# Designing an antibody against a Paraburkholderia sediminicola protein

The target is a DUF3717 domain-containing protein from Paraburkholderia sediminicola.

Target sequence: MDQQPALPEEPHVTIVDVENAINVWRNRSPSPVSDDEPLILCTQARTLADLYGRMIVDRRTSVPIANVTAAQKVALEQAKP

Starting antibody Fv, with its heavy chain (HC) and light chain (LC) each numbered sequentially: VH: EVQLVESGGGLVQPGGSLRLSCAASGFTVSNYYIHWVRQAPGKGLEWVASIRTNGGVTSYADSVKGRFTISADTSKNTAYLQMNSLRAEDTAVYYCAREEKLVVLYWGQGTLVTVSS VL: DIQMTQSPSSLSASVGDRVTITCRASQSISILLAWYQQKPGKAPKLLIYSASTLESGVPSRFSGSRSGTDFTLTISSLQPEDFATYYCQQLLGKYATFGQGTKVEIK

Here is the predicted structure of the unmutated complex.
Amino acid sequence: MDQQPALPEEPHVTIVDVENAINVWRNRSPSPVSDDEPLILCTQARTLADLYGRMIVDRRTSVPIANVTAAQKVALEQAKP
Amino acid sequence: EVQLVESGGGLVQPGGSLRLSCAASGFTVSNYYIHWVRQAPGKGLEWVASIRTNGGVTSYADSVKGRFTISADTSKNTAYLQMNSLRAEDTAVYYCAREEKLVVLYWGQGTLVTVSS
Amino acid sequence: DIQMTQSPSSLSASVGDRVTITCRASQSISILLAWYQQKPGKAPKLLIYSASTLESGVPSRFSGSRSGTDFTLTISSLQPEDFATYYCQQLLGKYATFGQGTKVEIK
Repeated sequence: MDQQPALPEEPHVTIVDVENAINVWRNRSPSPVSDDEPLILCTQARTLADLYGRMIVDRRTSVPIANVTAAQKVALEQAKP
Repeated sequence: EVQLVESGGGLVQPGGSLRLSCAASGFTVSNYYIHWVRQAPGKGLEWVASIRTNGGVTSYADSVKGRFTISADTSKNTAYLQMNSLRAEDTAVYYCAREEKLVVLYWGQGTLVTVSS
Repeated sequence: DIQMTQSPSSLSASVGDRVTITCRASQSISILLAWYQQKPGKAPKLLIYSASTLESGVPSRFSGSRSGTDFTLTISSLQPEDFATYYCQQLLGKYATFGQGTKVEIK
């Protein structure tokens, strides 16, 4: 194995990662937790939608993880299998 | 080329049943949300149901819950809408549509369902 | 559920007019809104996605914008083929939600 203690490039989040995570959270949002509450995007899907929308506007397929909020990072991690 | 072709529409009496098909080509249906959207004559668009087979997700509009079932057969690359206990207000053109980029639907040409005595 | 309130429900206009259609979301959907054109007897056709991005092959006289939860479709110079019904749509929630539609008619 290459021994090199290579410092990886700054970690990035891809638009595909964000899209997949949004779909995971959409799938987890049962209709509805309570019929009386407005059926919002769950908090996780909504915060990721803000990231996704900005990436589309900026025409970016990835962003450095430093540009991702703590809530967005948590939502991405919790969407992983 | 991506295509969606609906079929199975027709005339049916109230209380009857009908199964619509949405045959897809140019993509694998199980990898996408597939939606059914209907439009009553002279009216706007109304979302009916969606499925994504990868992930086992189905969702229904309140107006059709308990009466309609969306499904997919990956071996035939086809989605289905089983419509039971049909009512006059279910009369509409039914479109199937593929979701892409979370906000974009690409539509088939529609199939007419008429529920009339 | 996210409500999409579209206005006006109809308008009459002449070829060459500037036409503006508005859609308001009941809660934030970021920029994730699409506009569709539908002609009688046809399926809806995508015009704009992500609030302001033109779909391939759509004439540049169509444009979209957002201010908060208010979204606008503008046709800068109406052409004869633009007489149609227009719908806004969000899909970010669990369900698709459409505006009520705006019919653009020839004056």

All structures and binding effects here are model predictions, and experiments might show something different.

## 1. HC L102→Y, LC T53→L and LC G93→A

What do these three swaps do to the binder's predicted affinity? They raise it.

HC L102, in CDR-H3, lies against target E19, I22, R26 and Y52. Tyrosine keeps that footprint and adds hydrogen bonds to target N23 and the backbone of target E19. A ring with a polar tip plausibly suits this partly greasy, partly polar patch.

LC L53 now grazes target I56, while LC A93 stays as peripheral as the glycine was. Elsewhere, LC S30 gains a hydrogen bond to target D50, HC Y33 stops leaning on target R26, and LC I31 leaves target V57. The tyrosine is a tempting explanation, but the gain belongs to the trio, which carries forward as the current lead.

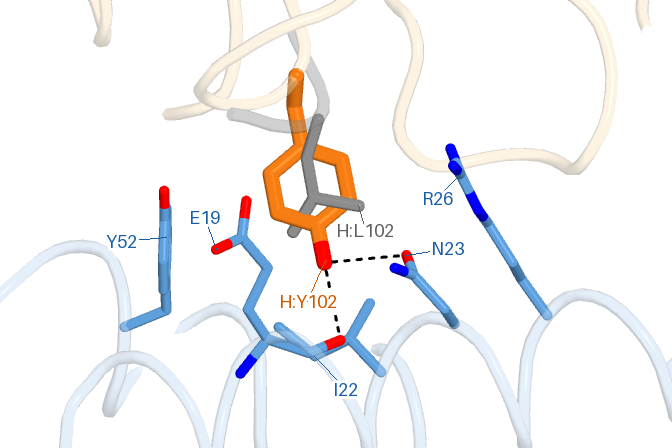
HC L102→Y beside target E19, I22, N23, R26 and Y52, with the old side chain in gray, the new one in orange and target residues in blue. Dashes in these pictures mark polar contacts in a single prediction; some don't hold up in repeat predictions, and the text doesn't count them.

## 2. LC S30→G and LC L92→F

If these swaps were made, would predicted binding suffer? Yes, badly, and the mutant can't be placed reliably on the target.

LC S30, in CDR-L1, hydrogen-bonds to target D50 and the backbone of target A49. LC L92, in CDR-L3, nestles against target L41 and A49. Glycine removes the hydroxyl, and phenylalanine may be too bulky for the leucine's spot. Either could be responsible, and neither is kept.

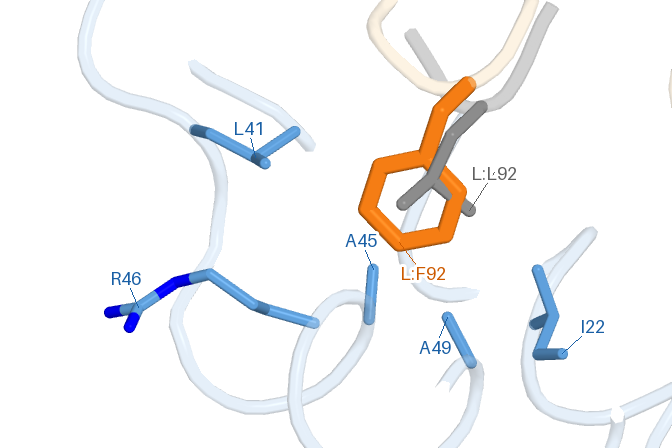
LC L92→F near target I22, L41, A45, R46 and A49.

## 3. LC Y95→H

Would LC Y95→H tighten or loosen the grip on the target? Tighten it, according to the prediction.

This CDR-L3 residue rests on L39, in a target loop, both before and after the swap. A smaller ring evidently serves here, though the contacts don't explain why it does better. LC H95 joins the current lead.

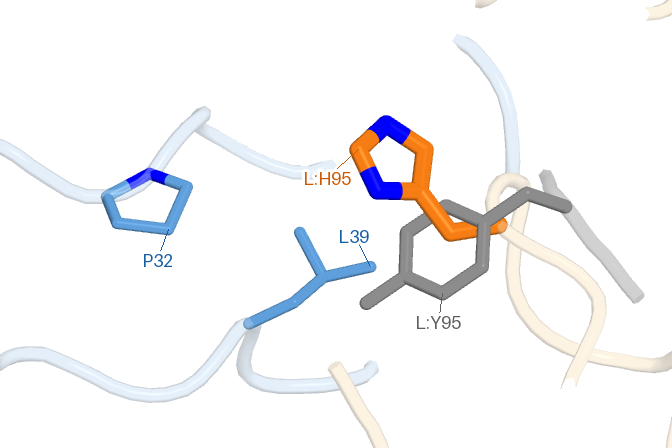
LC Y95→H beside target P32 and L39.

## 4. HC V104→L and LC S52→F

What does this pair do to computed affinity? It raises it.

Position 104 in CDR-H3 has no lasting contact with the target as either valine or leucine. LC S52, in CDR-L2, has none either, and phenylalanine only brushes target V57. A little extra hydrophobic cover or better internal packing might help, but so small a change in contacts leaves the gain largely unexplained. Both swaps enter the current lead.

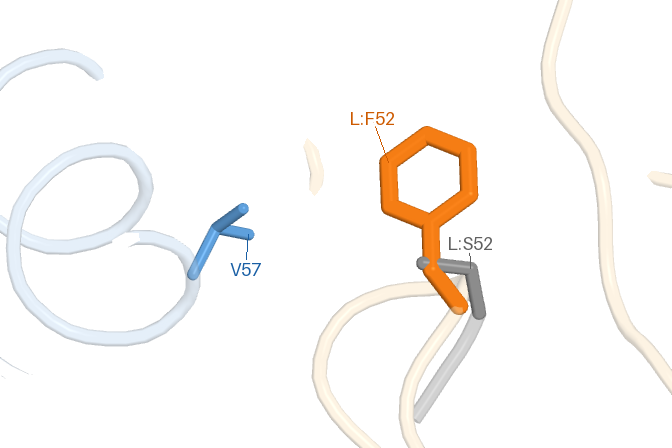
LC S52→F near target V57.

## 5. LC L92→D

With aspartate at LC 92, would binding be expected to suffer? Yes, severely, and no dependable bound structure emerges.

The leucine sits against target L41 and A49, whose nonpolar side chains offer nothing to offset the cost of burying a charge. Aspartate probably both loses the hydrophobic fit and pays that cost. As the only swap in this mutant, it marks the position as sensitive, and the leucine stays.

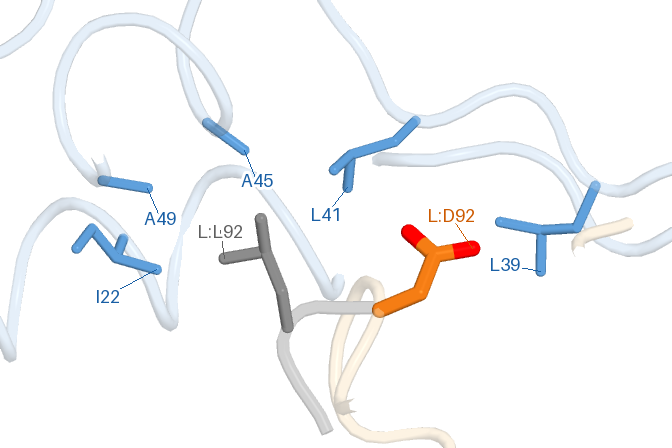
LC L92→D overlaid on the earlier design's pose, with target I22, L39, L41, A45 and A49.

## 6. HC V57→S and HC K101→R

Would these swaps tighten or loosen the modelled grip? Neither, likely.

In CDR-H2, serine turns a glancing contact with target N27 into a hydrogen bond. In CDR-H3, arginine skims target Y52 and I56 much as lysine does. The new bond brings no visible benefit, perhaps because water serves these polar groups equally well. The current lead is unchanged.

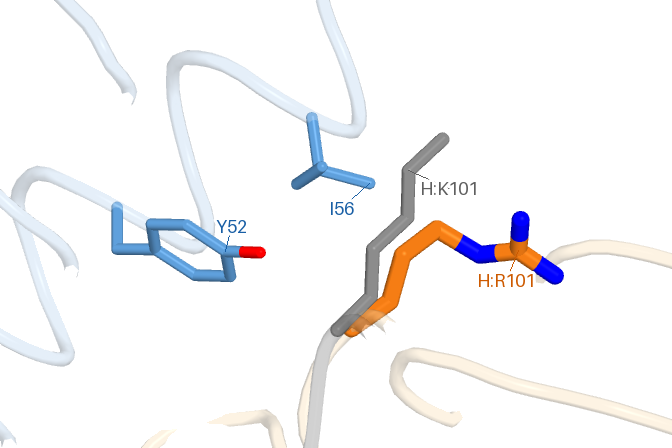
HC K101→R near target Y52 and I56.

## 7. LC L91→P

What does LC L91→P do to predicted affinity? It lowers it sharply.

This CDR-L3 residue hydrogen-bonds to target R26 through its backbone, and that bond survives. Further along the loop, though, LC K94 loses its hydrogen bond to target S31 and its contact with target L39, while HC Y33 settles against target R26. Proline restricts the backbone and may distort the loop, although these shifts alone don't clearly account for so large a drop. The swap is discarded.

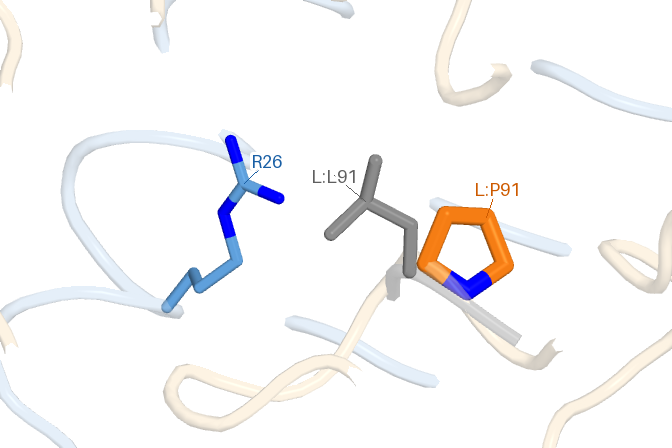
LC L91→P beside target R26.

## 8. HC Y102→V

If HC Y102 became valine, would computed binding suffer? Yes, greatly, and the way the mutant docks becomes uncertain.

Valine has no hydroxyl to bond with target N23 or the backbone of target E19. It is probably also too short to span target E19, I22, R26 and Y52, which even the starting leucine reaches. Being hydrophobic appears insufficient here, so the current lead keeps its tyrosine.

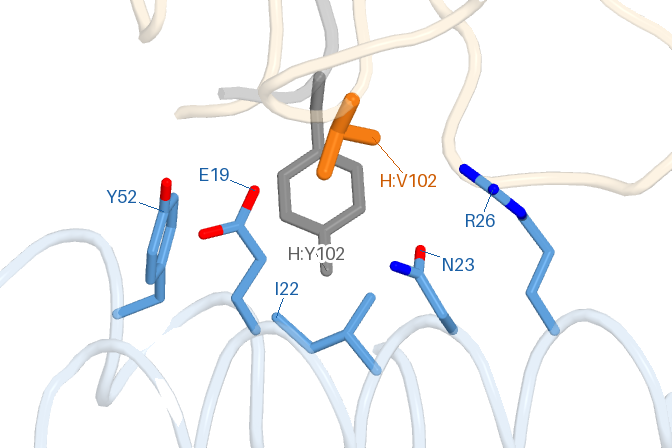
HC Y102→V with target E19, I22, N23, R26 and Y52.

## 9. HC Y102→S and LC S30→R

Would this pair tighten or loosen the predicted grip? Loosen it considerably, leaving no trustworthy binding arrangement.

Serine offers a hydroxyl at HC 102 but lacks the ring that covers the patch and carries that hydroxyl out to its partners. Arginine at LC 30 could in principle pair with target D50, yet it may be too long for a spot so close to the helix. The two effects can't be separated, and both swaps are dropped.

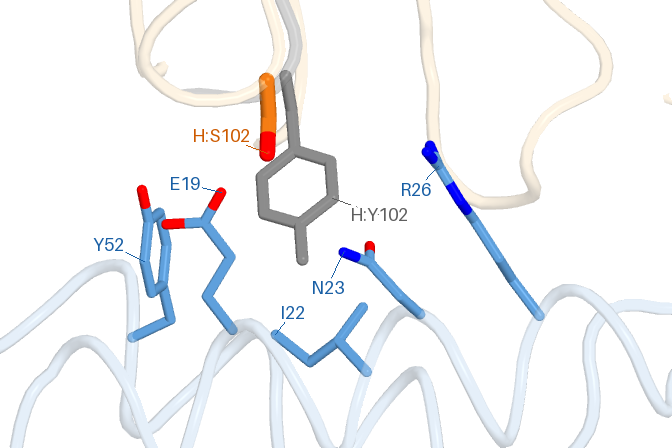
HC Y102→S overlaid on the earlier design's pose, with target E19, I22, N23, R26 and Y52.

## 10. LC S28→I, LC S50→G and LC K94→R

What do these swaps do to modelled affinity? Nothing meaningful; it holds steady.

At LC 28, isoleucine turns a faint contact with target R46 into a firmer one. LC 50 only grazes target I56 either way. Arginine at LC 94 keeps lysine's hydrogen bond to the backbone of target S29 and adds one to that of target N27, but gives up target S31 and L39. Gains and losses may cancel, or these positions may simply be forgiving. The current lead stands.

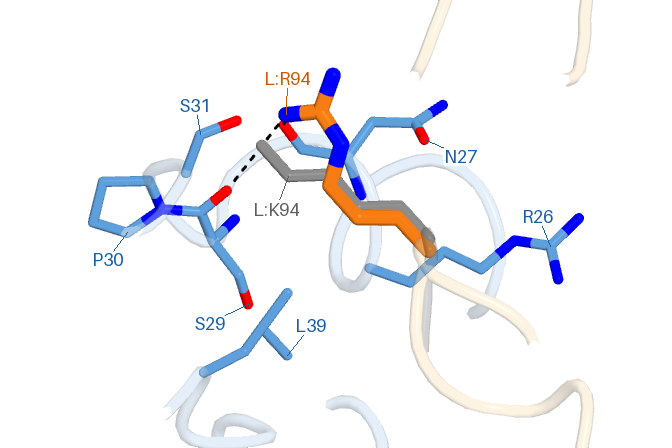
LC K94→R among target R26, N27, S29, P30, S31 and L39.

## 11. LC Q27→F and LC A93→L

If both were made, would predicted binding suffer? Yes, by a wide margin.

LC Q27, in CDR-L1, hydrogen-bonds to the backbone of target L39 and L41. Phenylalanine can't do that and leans on target R46 instead. Leucine at LC 93 still makes only slight contact, but next door LC L92 loses target L41, and LC L91 loses its backbone bond to target R26.

Lost hydrogen bonds and a crowded CDR-L3 are both plausible causes. The mutant also relieves a close approach between the negative charges of HC D62 and target D35, evidently without making up the difference. Neither swap is kept.

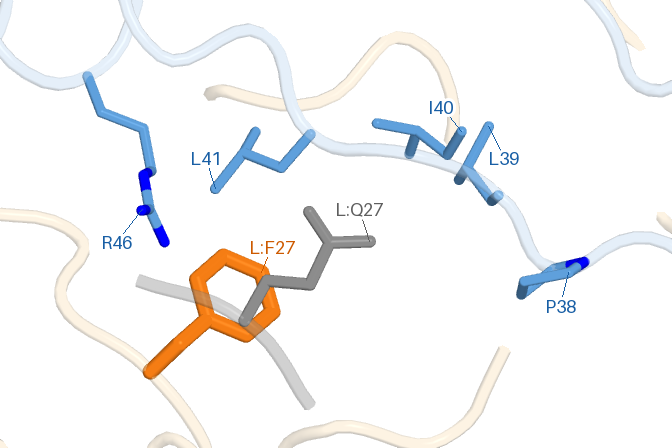
LC Q27→F near target P38, L39, I40, L41 and R46.

## 12. HC K101→R

On its own, would HC K101→R tighten or loosen the grip? Probably neither, as the prediction hardly moves.

Lysine brushes target Y52 and I56, and arginine brushes only Y52. Both are long, positive and marginal to the interface, which may make them interchangeable. This also suggests that HC V57→S is roughly neutral in mutant 6. The lysine stays.

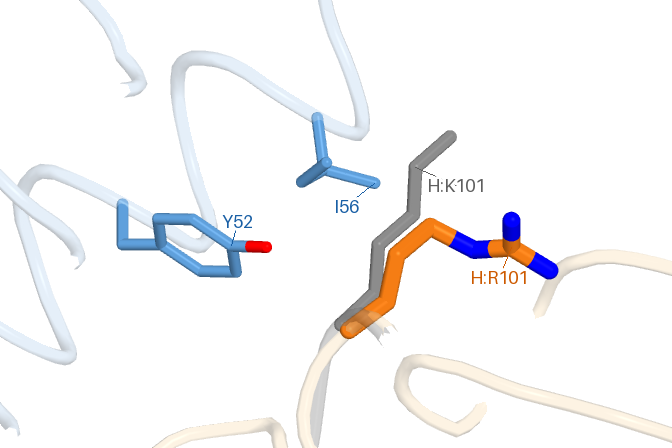
HC K101→R alongside target Y52 and I56.

## 13. LC S30→L and LC Y49→F

What does this pair do to expected affinity? It lowers it steeply, and the complex can no longer be modelled with confidence.

Leucine at LC 30 can't reproduce serine's side-chain hydrogen bonding beside target A49 and D50. LC Y49, a framework residue resting on target I56, keeps its ring and loses only its hydroxyl. That makes the serine the likelier sore point, though it is never changed alone. Both swaps are set aside.

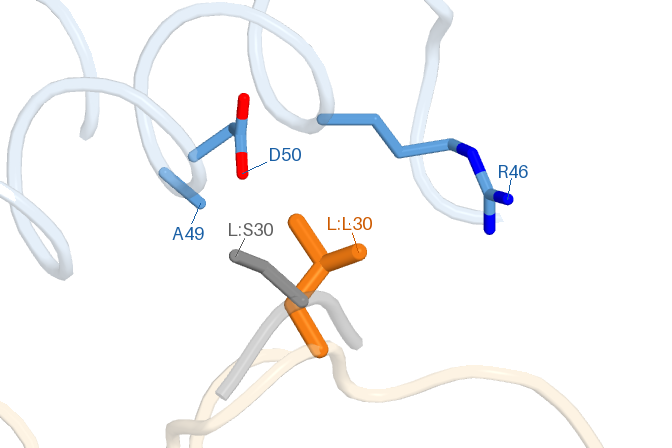
LC S30→L next to target R46, A49 and D50.

## 14. HC Y33→F and LC L92→N

Would computed binding suffer with these swaps? Yes, heavily, and again the mutant's position on the target is unreliable.

Phenylalanine removes the hydroxyl with which HC Y33, in CDR-H1, bonds to target N27. Asparagine puts a polar amide against target L41 and A49. It could be mismatched there much as aspartate seems to be, but the lost hydrogen bond may contribute too. The current lead keeps both originals.

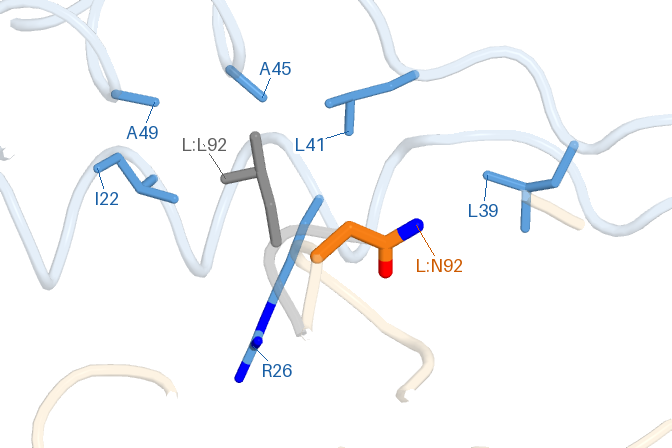
LC L92→N overlaid on the earlier design's pose, with target I22, R26, L39, L41, A45 and A49.

## 15. LC Y49→L and LC L53→F

Would these swaps tighten or loosen the predicted grip? Neither, it seems.

Both positions stay against target I56, and the phenylalanine extends to target V57 and R59. LC S50 also settles onto target I56 and LC S30 gains a bond to the backbone of target D50, while LC K94 loses its bond to target S31. This end of the helix appears to accept different hydrophobic shapes without rewarding broader coverage. Neither swap carries forward.

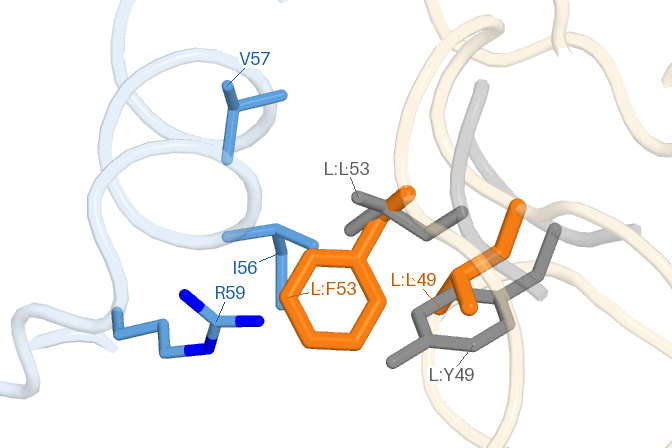
LC L53→F and LC Y49→L near target I56, V57 and R59.

## 16. HC E99→S and HC Y102→W

What do these CDR-H3 swaps do to modelled affinity? They lower it drastically.

HC E99 forms a salt bridge with target R26, whereas serine makes no lasting contact. Tryptophan still covers target E19, I22 and Y52 and bonds to N23, but loses target R26 and the bond to the E19 backbone. New contacts from HC K101 to target E19 and from the LC L92 backbone to target R26 don't compensate, and LC K94 slips off target L39.

Both swaps weaken the hold on target R26, a plausible cause that can't be pinned on either alone. The mutant is dropped.

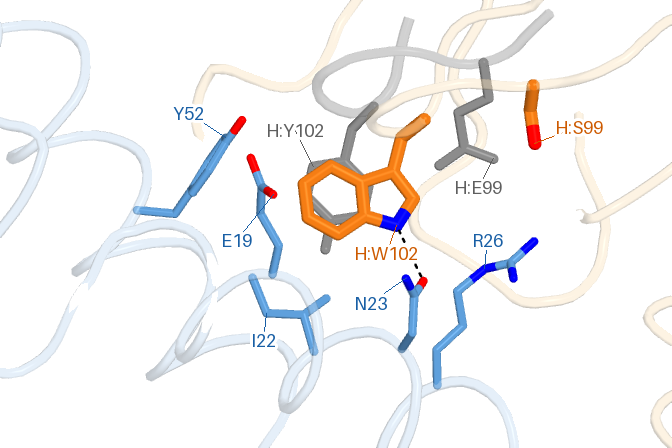
HC Y102→W and HC E99→S with target E19, I22, N23, R26 and Y52.

## 17. LC L32→S

If LC L32 became serine, would predicted binding suffer? Yes, clearly, though less than with the most damaging swaps.

This CDR-L1 leucine lies against target A49 and Y52, and serine keeps steady contact with neither. The likely cost is a gap where nonpolar surfaces used to meet. The leucine stays.

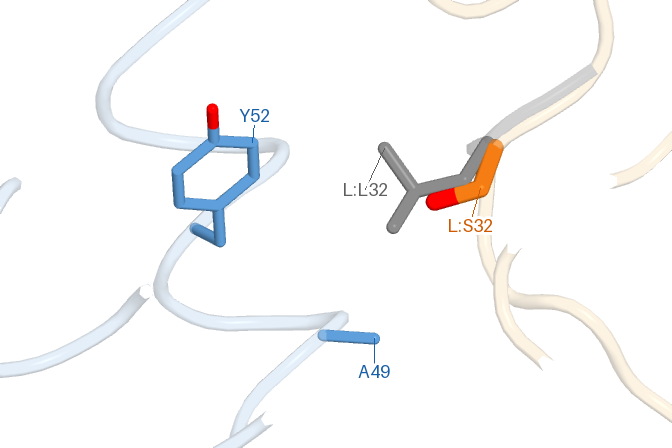
LC L32→S beside target A49 and Y52.

## What this target wants

The best design is mutant 4, which carries HC L102→Y and V104→L with LC S52→F, T53→L, G93→A and Y95→H. It is predicted to bind far better than the starting antibody, with moderate confidence in the modelled interface.

Its sequence is: VH: EVQLVESGGGLVQPGGSLRLSCAASGFTVSNYYIHWVRQAPGKGLEWVASIRTNGGVTSYADSVKGRFTISADTSKNTAYLQMNSLRAEDTAVYYCAREEKYVLLYWGQGTLVTVSS VL: DIQMTQSPSSLSASVGDRVTITCRASQSISILLAWYQQKPGKAPKLLIYSAFLLESGVPSRFSGSRSGTDFTLTISSLQPEDFATYYCQQLLAKHATFGQGTKVEIK

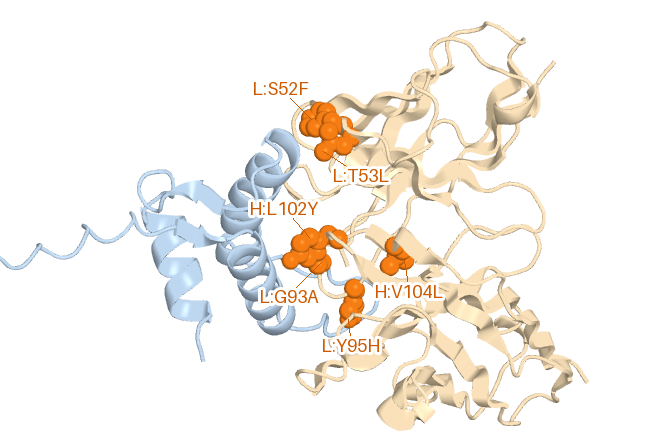
The whole final complex, with the target in pale blue, the binder in pale orange and side chains that differ from the start as orange spheres.

The predictions favor tyrosine at HC 102, where it covers target E19, I22, R26 and Y52 while hydrogen-bonding to N23 and the E19 backbone. They also favor leucines at LC 92 and LC 32, against target L41, A49 and Y52, and histidine over tyrosine at LC 95, against target L39.

Around these, the favored designs keep an acid at HC 99 for target R26, a small hydroxyl at LC 30 for target A49 and D50, glutamine at LC 27 for the backbone of target L39 and L41, and tyrosine at HC 33 for target N27. The evidence for each comes from paired swaps, so it is less certain.

There appears to be more freedom at HC 57 and HC 101, and among hydrophobic residues at LC 49 and LC 53, where added contacts bring no predicted gain. The predictions argue against shrinking HC 102 or LC 32, putting polar or charged residues at LC 92, and placing proline at LC 91. More tentatively, they disfavor extra bulk at LC 30, 92 and 93.